Substitutions in a nanobody modeled against a Spodoptera MD-2-related protein

The target was an MD-2-related lipid-recognition domain-containing protein from Spodoptera, and the binder was a nanobody (VHH) of 117 residues.

Target sequence: MLRVVAYVCALLALAHGQTTNVQSCTFHNGPLPINTYIEGCVNPPCVFPLRQDPVINIKFRAPHAVQRMTSFATAFLFVAIPYPLGEAAQTCNYLANSSCPLDEGEVVQYSLNMFIESTIPAGVSLPIEFRIVDDNNNALVCLRVPITTAAPLSSDMLAGSASGV

Starting nanobody: QLQLVESGGGLVQAGGSLRLSCTASGSIYRMGWFRQGPGKEREFVASIDVKDGEKYYVDSVKGRFTISRDNAKNTLYLQMNSLKSEDTAVYYCAAFHLGRGSQGWHWGKGTRVTVSS

Structure prediction before any mutation:
Amino acid sequence: MLRVVAYVCALLALAHGQTTNVQSCTFHNGPLPINTYIEGCVNPPCVFPLRQDPVINIKFRAPHAVQRMTSFATAFLFVAIPYPLGEAAQTCNYLANSSCPLDEGEVVQYSLNMFIESTIPAGVSLPIEFRIVDDNNNALVCLRVPITTAAPLSSDMLAGSASGV
Amino acid sequence: QLQLVESGGGLVQAGGSLRLSCTASGSIYRMGWFRQGPGKEREFVASIDVKDGEKYYVDSVKGRFTISRDNAKNTLYLQMNSLKSEDTAVYYCAAFHLGRGSQGWHWGKGTRVTVSS
Repeated sequence: MLRVVAYVCALLALAHGQTTNVQSCTFHNGPLPINTYIEGCVNPPCVFPLRQDPVINIKFRAPHAVQRMTSFATAFLFVAIPYPLGEAAQTCNYLANSSCPLDEGEVVQYSLNMFIESTIPAGVSLPIEFRIVDDNNNALVCLRVPITTAAPLSSDMLAGSASGV
Repeated sequence: QLQLVESGGGLVQAGGSLRLSCTASGSIYRMGWFRQGPGKEREFVASIDVKDGEKYYVDSVKGRFTISRDNAKNTLYLQMNSLKSEDTAVYYCAAFHLGRGSQGWHWGKGTRVTVSS
């Protein structure tokens, strides 16, 4: 049994690289991206330690020419609560492989840190929906991912696990 | 402090080659090159992931430009071959930060490349 599970995991890694198993949006509308990778998370719920900066990578295809885009995050704790993405909400400025305007069919990778403020309690499990919209509020991407907030990491763990910054 | 220092720009004939270099300090997620031609907005040219070396190129430079990085010298390169007049631009070394307080692309002062026919 363990060998079969390891074999399947290795095959998935070889075929798709790094992938987080996200869901289709249920509250908002929009197609799934080609790929989503939240660093450190293959199978949700994804653990988001408070005062940490989870890195989120979203690869998608522009379904038409796009001049500008805006990204939104929404947390669902009894009600829909918008979570501000700050400067990263300006999607065009956070593309790893292109600059706007985008052509129809162009495949791009949007990368951001989602700063987790201490105003959210630790130990809370909730889904988040991420979406990207164009100037006409057409949904280009929507994905839903369960997360669990966690206590902040210790200074020793941050020093051992963090990339330089 | 992130510091980006470009060099290697100049005047070159069409069909010629130039190699741009950039030294960077600080912690960086991805490095790249952008350019701004006369009367145009700054556009993406190429990028490279610092950890795994994954590269992207804008279509107009594929097969002609090569991005690379020397980890030992902490130096980013852009090898530009088969240069065309439309490649005339100020080329900016760029670093993509994902740290708090400085997220996104950051650019150096730029180095001018002029391609004459």

The site centered on the target loop running from Tyr94 to Pro101, together with nearby strand residues, including Val55, Ser111 and Asn113, and the loop residue Phe115. Numbering was sequential along each chain and followed no antibody scheme. All structures were computed, and every verdict on binding was a prediction drawn from the modeled interface, with nothing measured. Each mutant was built on and compared with the template, the best design up to that point, and all substitutions were in the nanobody.

1. The substitution p.Trp105Met replaced a tryptophan that hydrogen-bonded to the backbone of target Leu95. The calculation strongly disfavored the mutant, and the starting design remained the template. No reliable binding pose emerged. Methionine is hydrophobic but has neither the indole NH nor the broad, rigid ring, and either loss may have mattered.

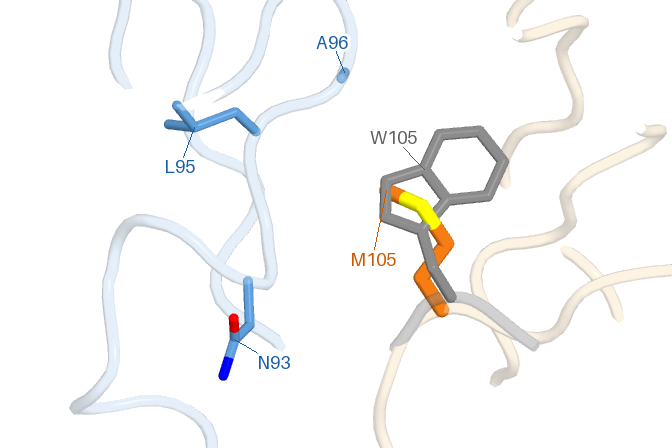
The p.Trp105Met site, with the old side chain in gray, the new one in orange, and target Asn93, Leu95 and Ala96 in blue. Throughout, dashed lines are the polar contacts of just the one model drawn; the discussion ignores those that don't recur across predictions.

2. In p.Ser27Arg, a serine with no persistent target contact became a long, positively charged residue. The mutant ranked about level with the template and was not adopted. Arg27 also found no lasting partner, although binder Gln103 gained a hydrogen bond to target Asn113. Position 27 probably lay outside the working interface.

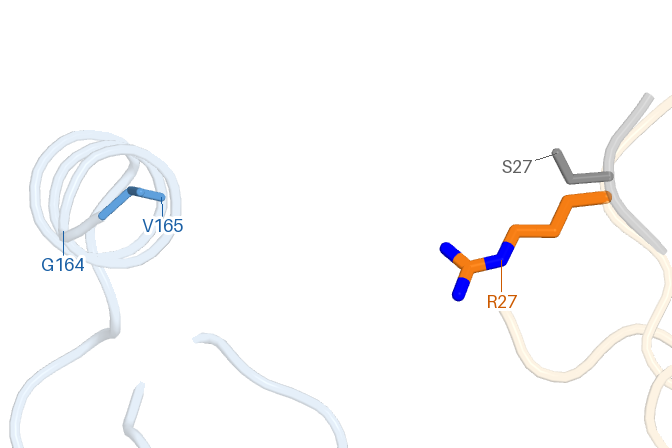
The p.Ser27Arg site, shown with target Gly164 and Val165.

3. Binder Arg100, which lay against target Phe115, was exchanged in p.Arg100Tyr. This was predicted to weaken binding greatly, and arginine was retained. The mutant could not be placed on the target with confidence. Although tyrosine can stack with phenylalanine, the result suggested that the charge or flexible reach of arginine suited this region better.

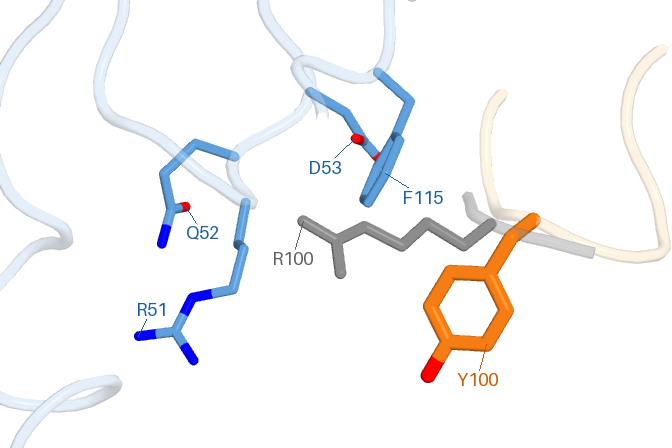
The p.Arg100Tyr site, shown with target Arg51, Gln52, Asp53 and Phe115.

4. The substitution p.Tyr56Leu removed a tyrosine that rested on target Ala96 and Asn97 and hydrogen-bonded to target Gln109. The mutant ranked far lower and was set aside. Its pose was uncertain, but a shorter, branched side chain plausibly could not cover the loop as the flat ring had.

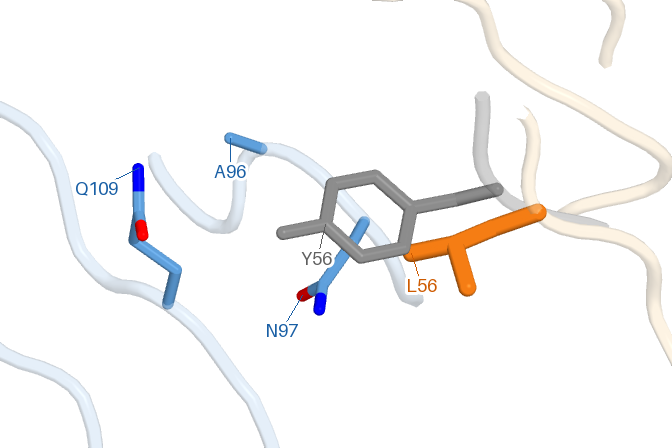
The p.Tyr56Leu site, shown with target Ala96, Asn97 and Gln109.

5. In p.Tyr29Lys, lysine replaced a tyrosine that formed hydrogen bonds with target Glu39 and Asn57. The calculation favored this mutant, which became the template. Lys29 made no consistent target contact, and binder Tyr56 lost its hydrogen bond to target Gln109, so these changes did not explain the gain. Longer-range attraction between the lysine and the acidic target Glu39 was one possibility.

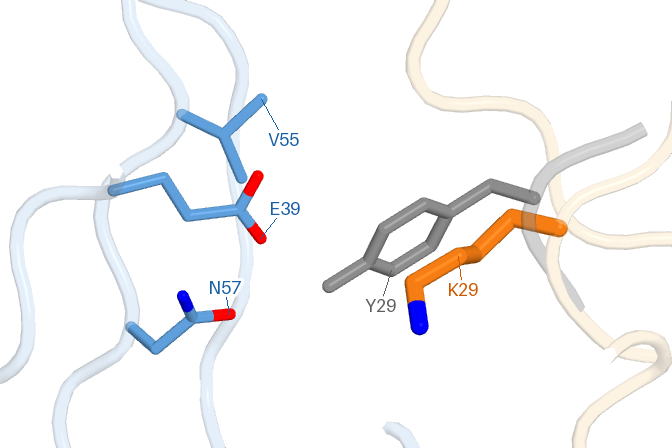
The p.Tyr29Lys site, shown with target Glu39, Val55 and Asn57.

6. On the Lys29 template, p.Arg30Ala + p.Gly101Asp altered an arginine that touched target Ala96 and a glycine with no regular target partner. The pair was predicted to destabilize the complex severely and was not carried forward. No dependable pose was obtained. Truncating the arginine may have removed useful packing, or aspartate may have restricted the binder loop, but the two effects could not be separated.

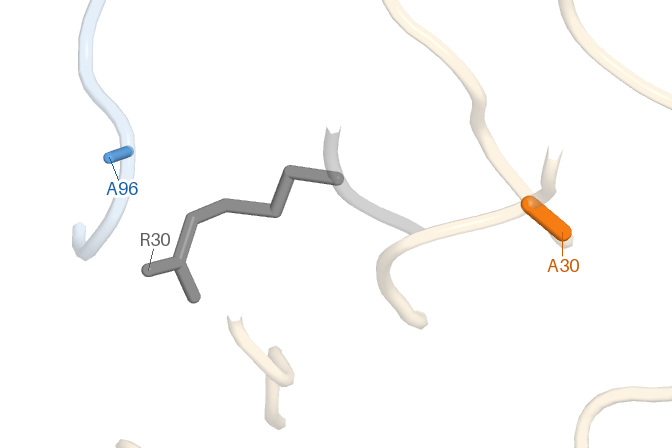
The p.Arg30Ala site, with the mutant laid onto the template's pose and target Ala96 drawn.

7. The substitution p.Leu98Asn changed a leucine that nestled against target Val55, Ser111 and Leu112 while its backbone hydrogen-bonded to target Asn113. The mutant ranked far below the template, which was kept. Asn98 preserved the backbone bond and the Val55 contact, but the pose shifted. Binder Tyr56 left target Ala96, binder Arg100 lost a hydrogen bond to the backbone of target Arg51, and the backbone of binder Gln103 lost its bond to target Tyr94. A polar amide, though close to leucine in size, was probably a poor match for this patch.

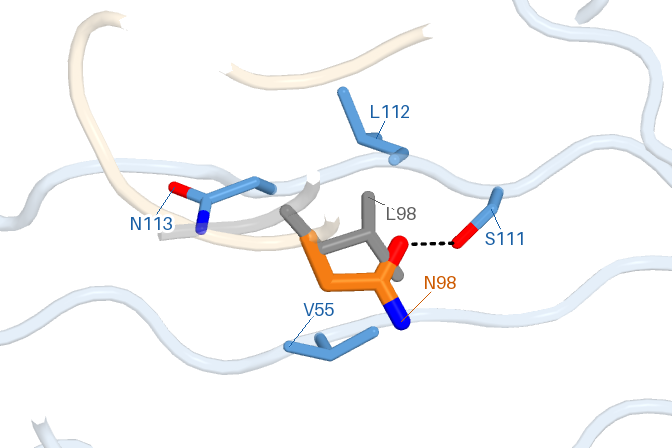
The p.Leu98Asn site, shown with target Val55, Ser111, Leu112 and Asn113.

8. The same leucine, seated on target Val55, Ser111 and Leu112, was shortened in p.Leu98Thr. A large loss of binding strength was predicted, and leucine stayed. Thr98 held only the backbone hydrogen bond to target Asn113, and binder Arg100 again lost its bond to target Arg51. Since both replacements preserved the Asn113 bond, the value of leucine appeared to lie in its nonpolar packing.

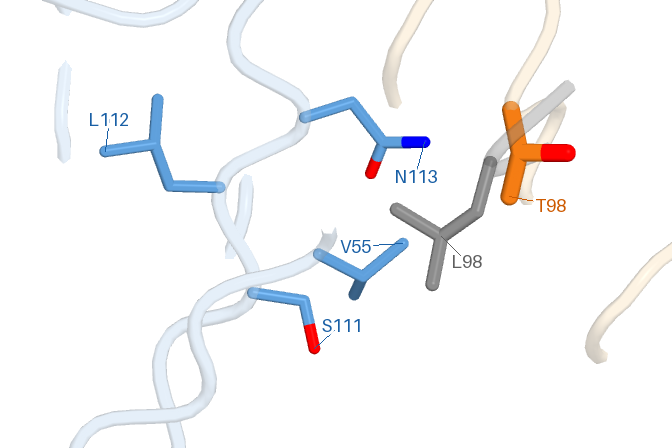
The p.Leu98Thr site, shown with target Val55, Ser111, Leu112 and Asn113.

9. In p.Gly104Leu, a side chain was added to a glycine that only grazed target Asn93 and Tyr94. The mutant was heavily disfavored by the calculation and was dropped. It had no well-defined position on the target. There may have been no room for leucine, or the binder loop may have needed backbone angles that glycine adopts most easily.

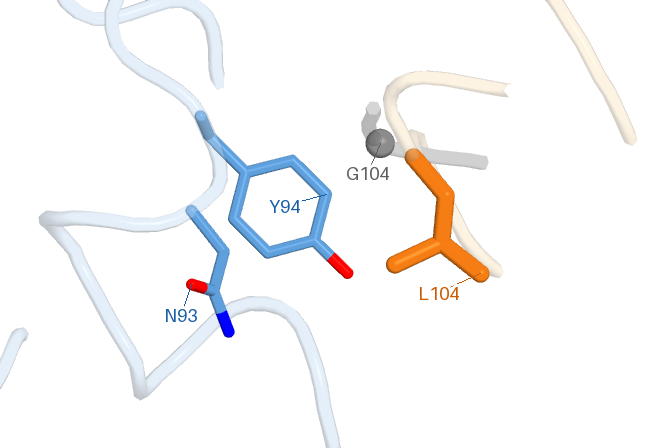
The p.Gly104Leu site, shown with target Asn93 and Tyr94.

10. Binder Trp105, which in this template contacted target Ala96 and hydrogen-bonded to the backbone of target Leu95, was replaced in p.Trp105Glu. Marked destabilization of the complex was predicted, so the template stood. The modeling gave no trustworthy pose. Glutamate, like methionine, lacks both a ring and a side-chain NH donor, which suggested that the position depended on one or both.

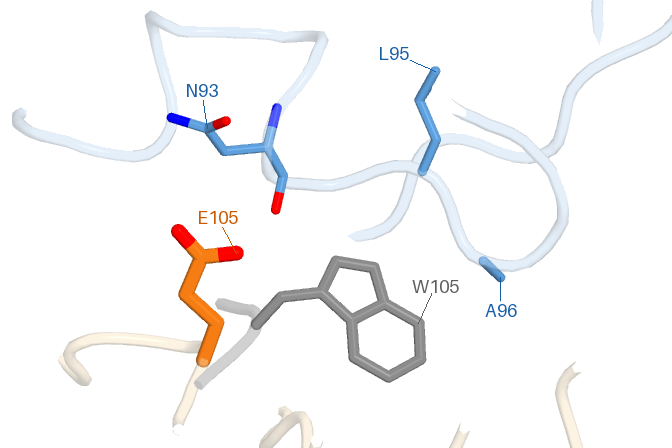
The p.Trp105Glu site, with the mutant laid onto the template's pose and target Asn93, Leu95 and Ala96 drawn.

11. The substitution p.Arg30Leu changed only the arginine that leaned on target Ala96. This mutant ranked much lower and was not kept. Its placement on the target was unresolved. Hydrophobic bulk was apparently insufficient, and the length or charge of arginine may have mattered, although the Ala96 contact alone did not explain so large an effect.

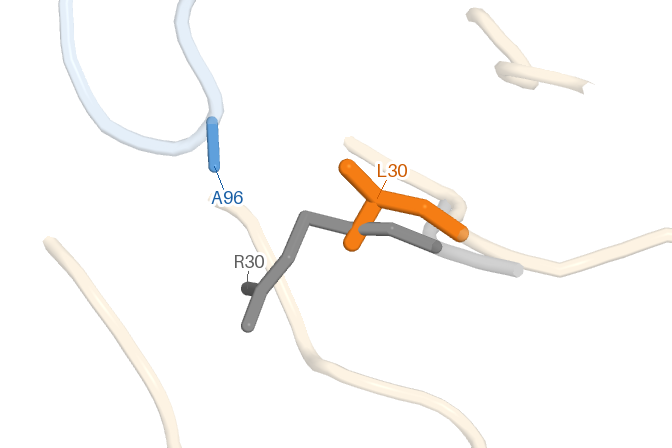
The p.Arg30Leu site, with the mutant laid onto the template's pose and target Ala96 drawn.

12. In p.Tyr56Asn, a small amide replaced the ring that covered target Ala96 and Asn97. Binding was predicted to weaken sharply, and tyrosine was retained. Asn56 reached only target Asn97, and a new salt bridge between binder Lys29 and target Glu39 did not compensate. Taken with the leucine mutant, this pointed to ring packing as the likely contribution of Tyr56, since the template already lacked the bond to target Gln109.

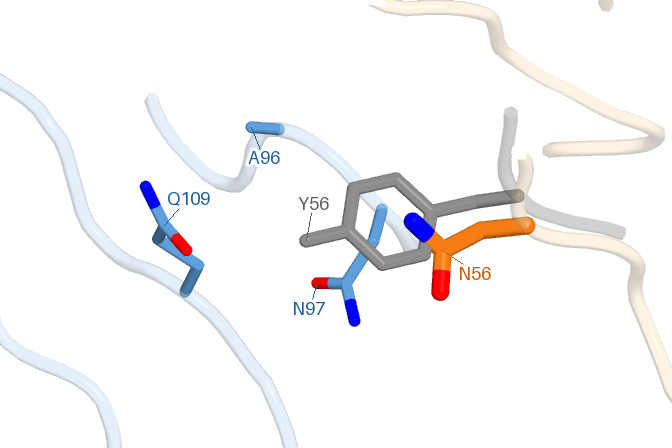
The p.Tyr56Asn site, shown with target Ala96, Asn97 and Gln109.

13. The mutant p.Gln103Val + p.Gly104Phe altered adjacent binder residues. Gln103 lay against target Tyr94 and Asn113, hydrogen-bonding through its backbone to the former and through its side chain to the backbone of the latter, while Gly104 brushed target Asn93 and Tyr94. The calculation strongly disfavored the pair, leaving the template unchanged. No convincing pose was found. Crowding at position 104 would agree with p.Gly104Leu, but valine may also have contributed.

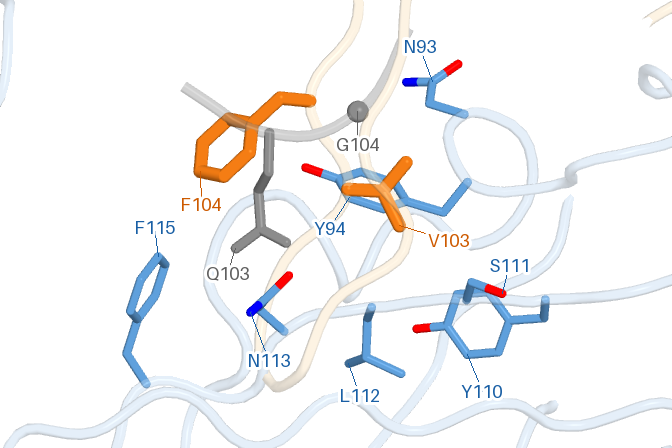
The p.Gln103Val + p.Gly104Phe sites, with the mutant laid onto the template's pose and target residues including Asn93, Tyr94, Asn113 and Phe115 drawn.

14. The single substitution p.Gln103Lys replaced the same glutamine, with its packing and hydrogen bonds at target Tyr94 and Asn113. It was predicted to strengthen binding, and Lys103 joined Lys29 in the template. The pose shifted, bringing Lys103 against target Glu87. Binder Leu98 now touched target Tyr94, to which the backbone of binder Ser102 also hydrogen-bonded. In exchange, Leu98 lost its contact with target Leu112 and its bond to target Asn113, and binder Arg100 lost its bond to target Arg51. Charge complementarity with Glu87 may have encouraged the new arrangement, although no salt bridge was modeled there.

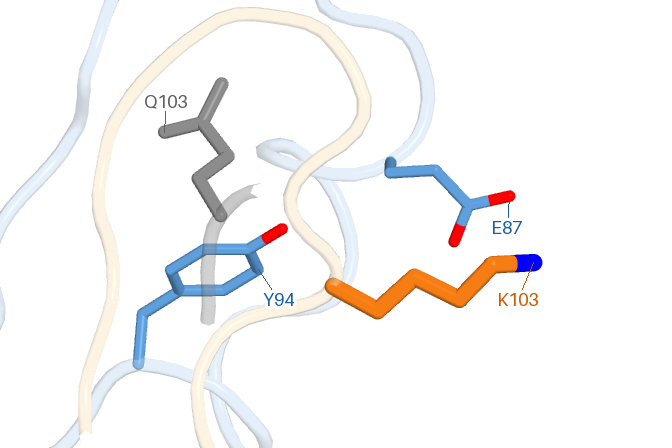
The p.Gln103Lys site, with the previous binder laid onto the new pose and target Glu87 and Tyr94 drawn.

15. In p.Ile28Ala + p.Phe96Leu, smaller residues replaced an isoleucine with no sustained target contact and a phenylalanine that pressed on target Tyr94 and Ser111. The mutant ranked higher, and both substitutions entered the template. Binder Ala28 remained without a partner, and binder Leu96 touched only target Tyr94. Binder Leu98 regained its backbone hydrogen bond to target Asn113, while binder Trp105 lost contact with target Ala96. Less bulk at binder position 96 may have let the neighboring loop settle, but neither substitution was tested alone.

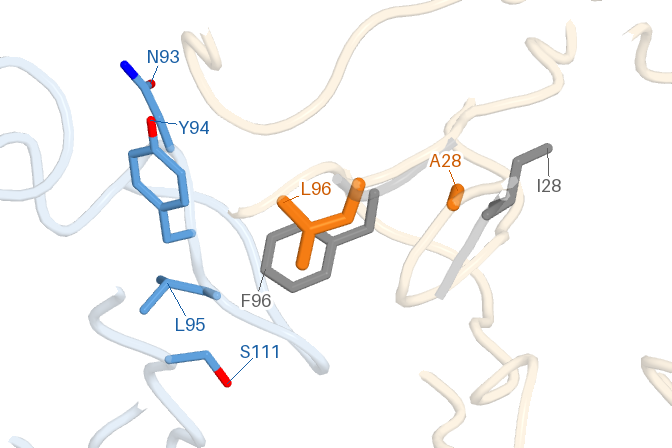
The p.Ile28Ala + p.Phe96Leu mutant in close-up, shown with target Asn93, Tyr94, Leu95 and Ser111.

16. The mutant p.Ser102Leu + p.Gly104Val changed two residues whose backbones hydrogen-bonded to target Tyr94, with the serine also bonding to it through its hydroxyl. The pair was predicted to destabilize the complex substantially and was rejected. The nanobody could not be positioned reliably. Loss of the hydroxyl, added bulk beside target Tyr94, or both could have been responsible.

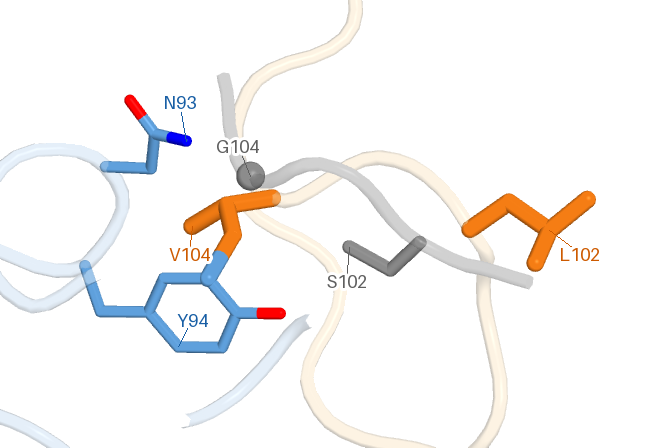
The p.Ser102Leu + p.Gly104Val sites, shown with target Asn93 and Tyr94.

The best design of the series was mutant 15, which carried p.Ile28Ala + p.Tyr29Lys + p.Phe96Leu + p.Gln103Lys. It ranked far higher than the starting nanobody, and its interface was predicted with confidence.

Final nanobody: QLQLVESGGGLVQAGGSLRLSCTASGSAKRMGWFRQGPGKEREFVASIDVKDGEKYYVDSVKGRFTISRDNAKNTLYLQMNSLKSEDTAVYYCAALHLGRGSKGWHWGKGTRVTVSS

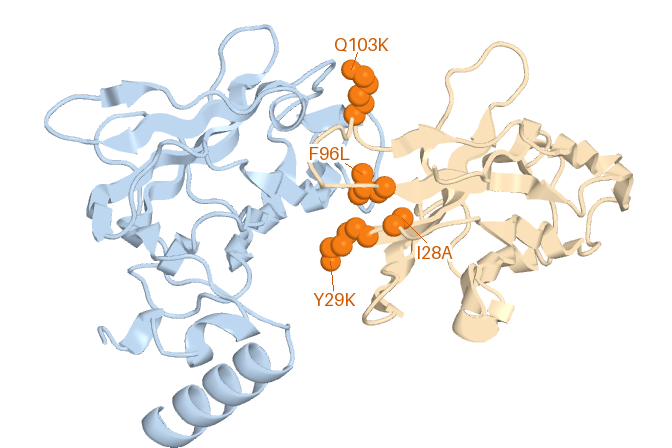
The whole final complex, with the target in pale blue, the binder in pale orange, and the side chains that differ from the start as orange spheres.

Overall, the predictions favored a binder that held the target segment from Asn93 to Ser99 through aromatic packing and hydrogen bonds involving the backbone. Binder Trp105 bonded to the backbones of target Asn93 and Leu95, binder Tyr56 covered target Ala96 and Asn97, and binder Arg30 rested on target Ala96. Binder Phe44 and Ser47 also engaged this segment but were never varied. Target Tyr94 was a focal point, receiving nonpolar contacts from binder Leu96 and Leu98 and hydrogen bonds from binder Ser102 and Gly104.

Around this core, the calculation preferred leucine at binder position 98, against target Val55, Ser111 and Asn113, and long basic side chains near the target's acidic residues. Binder Arg100 formed a salt bridge with target Asp53 while engaging target Phe115 and the backbone of Ile116, and binder Lys103 met target Glu87. Lysine was also favored at binder position 29 without a lasting contact, whereas binder Ala28 and Leu96 were supported only as a pair. The predictions argued against removing the rings at binder positions 56 and 105, making position 98 polar, trading the arginines at 30 and 100 for uncharged residues, and placing a bulky side chain at position 104.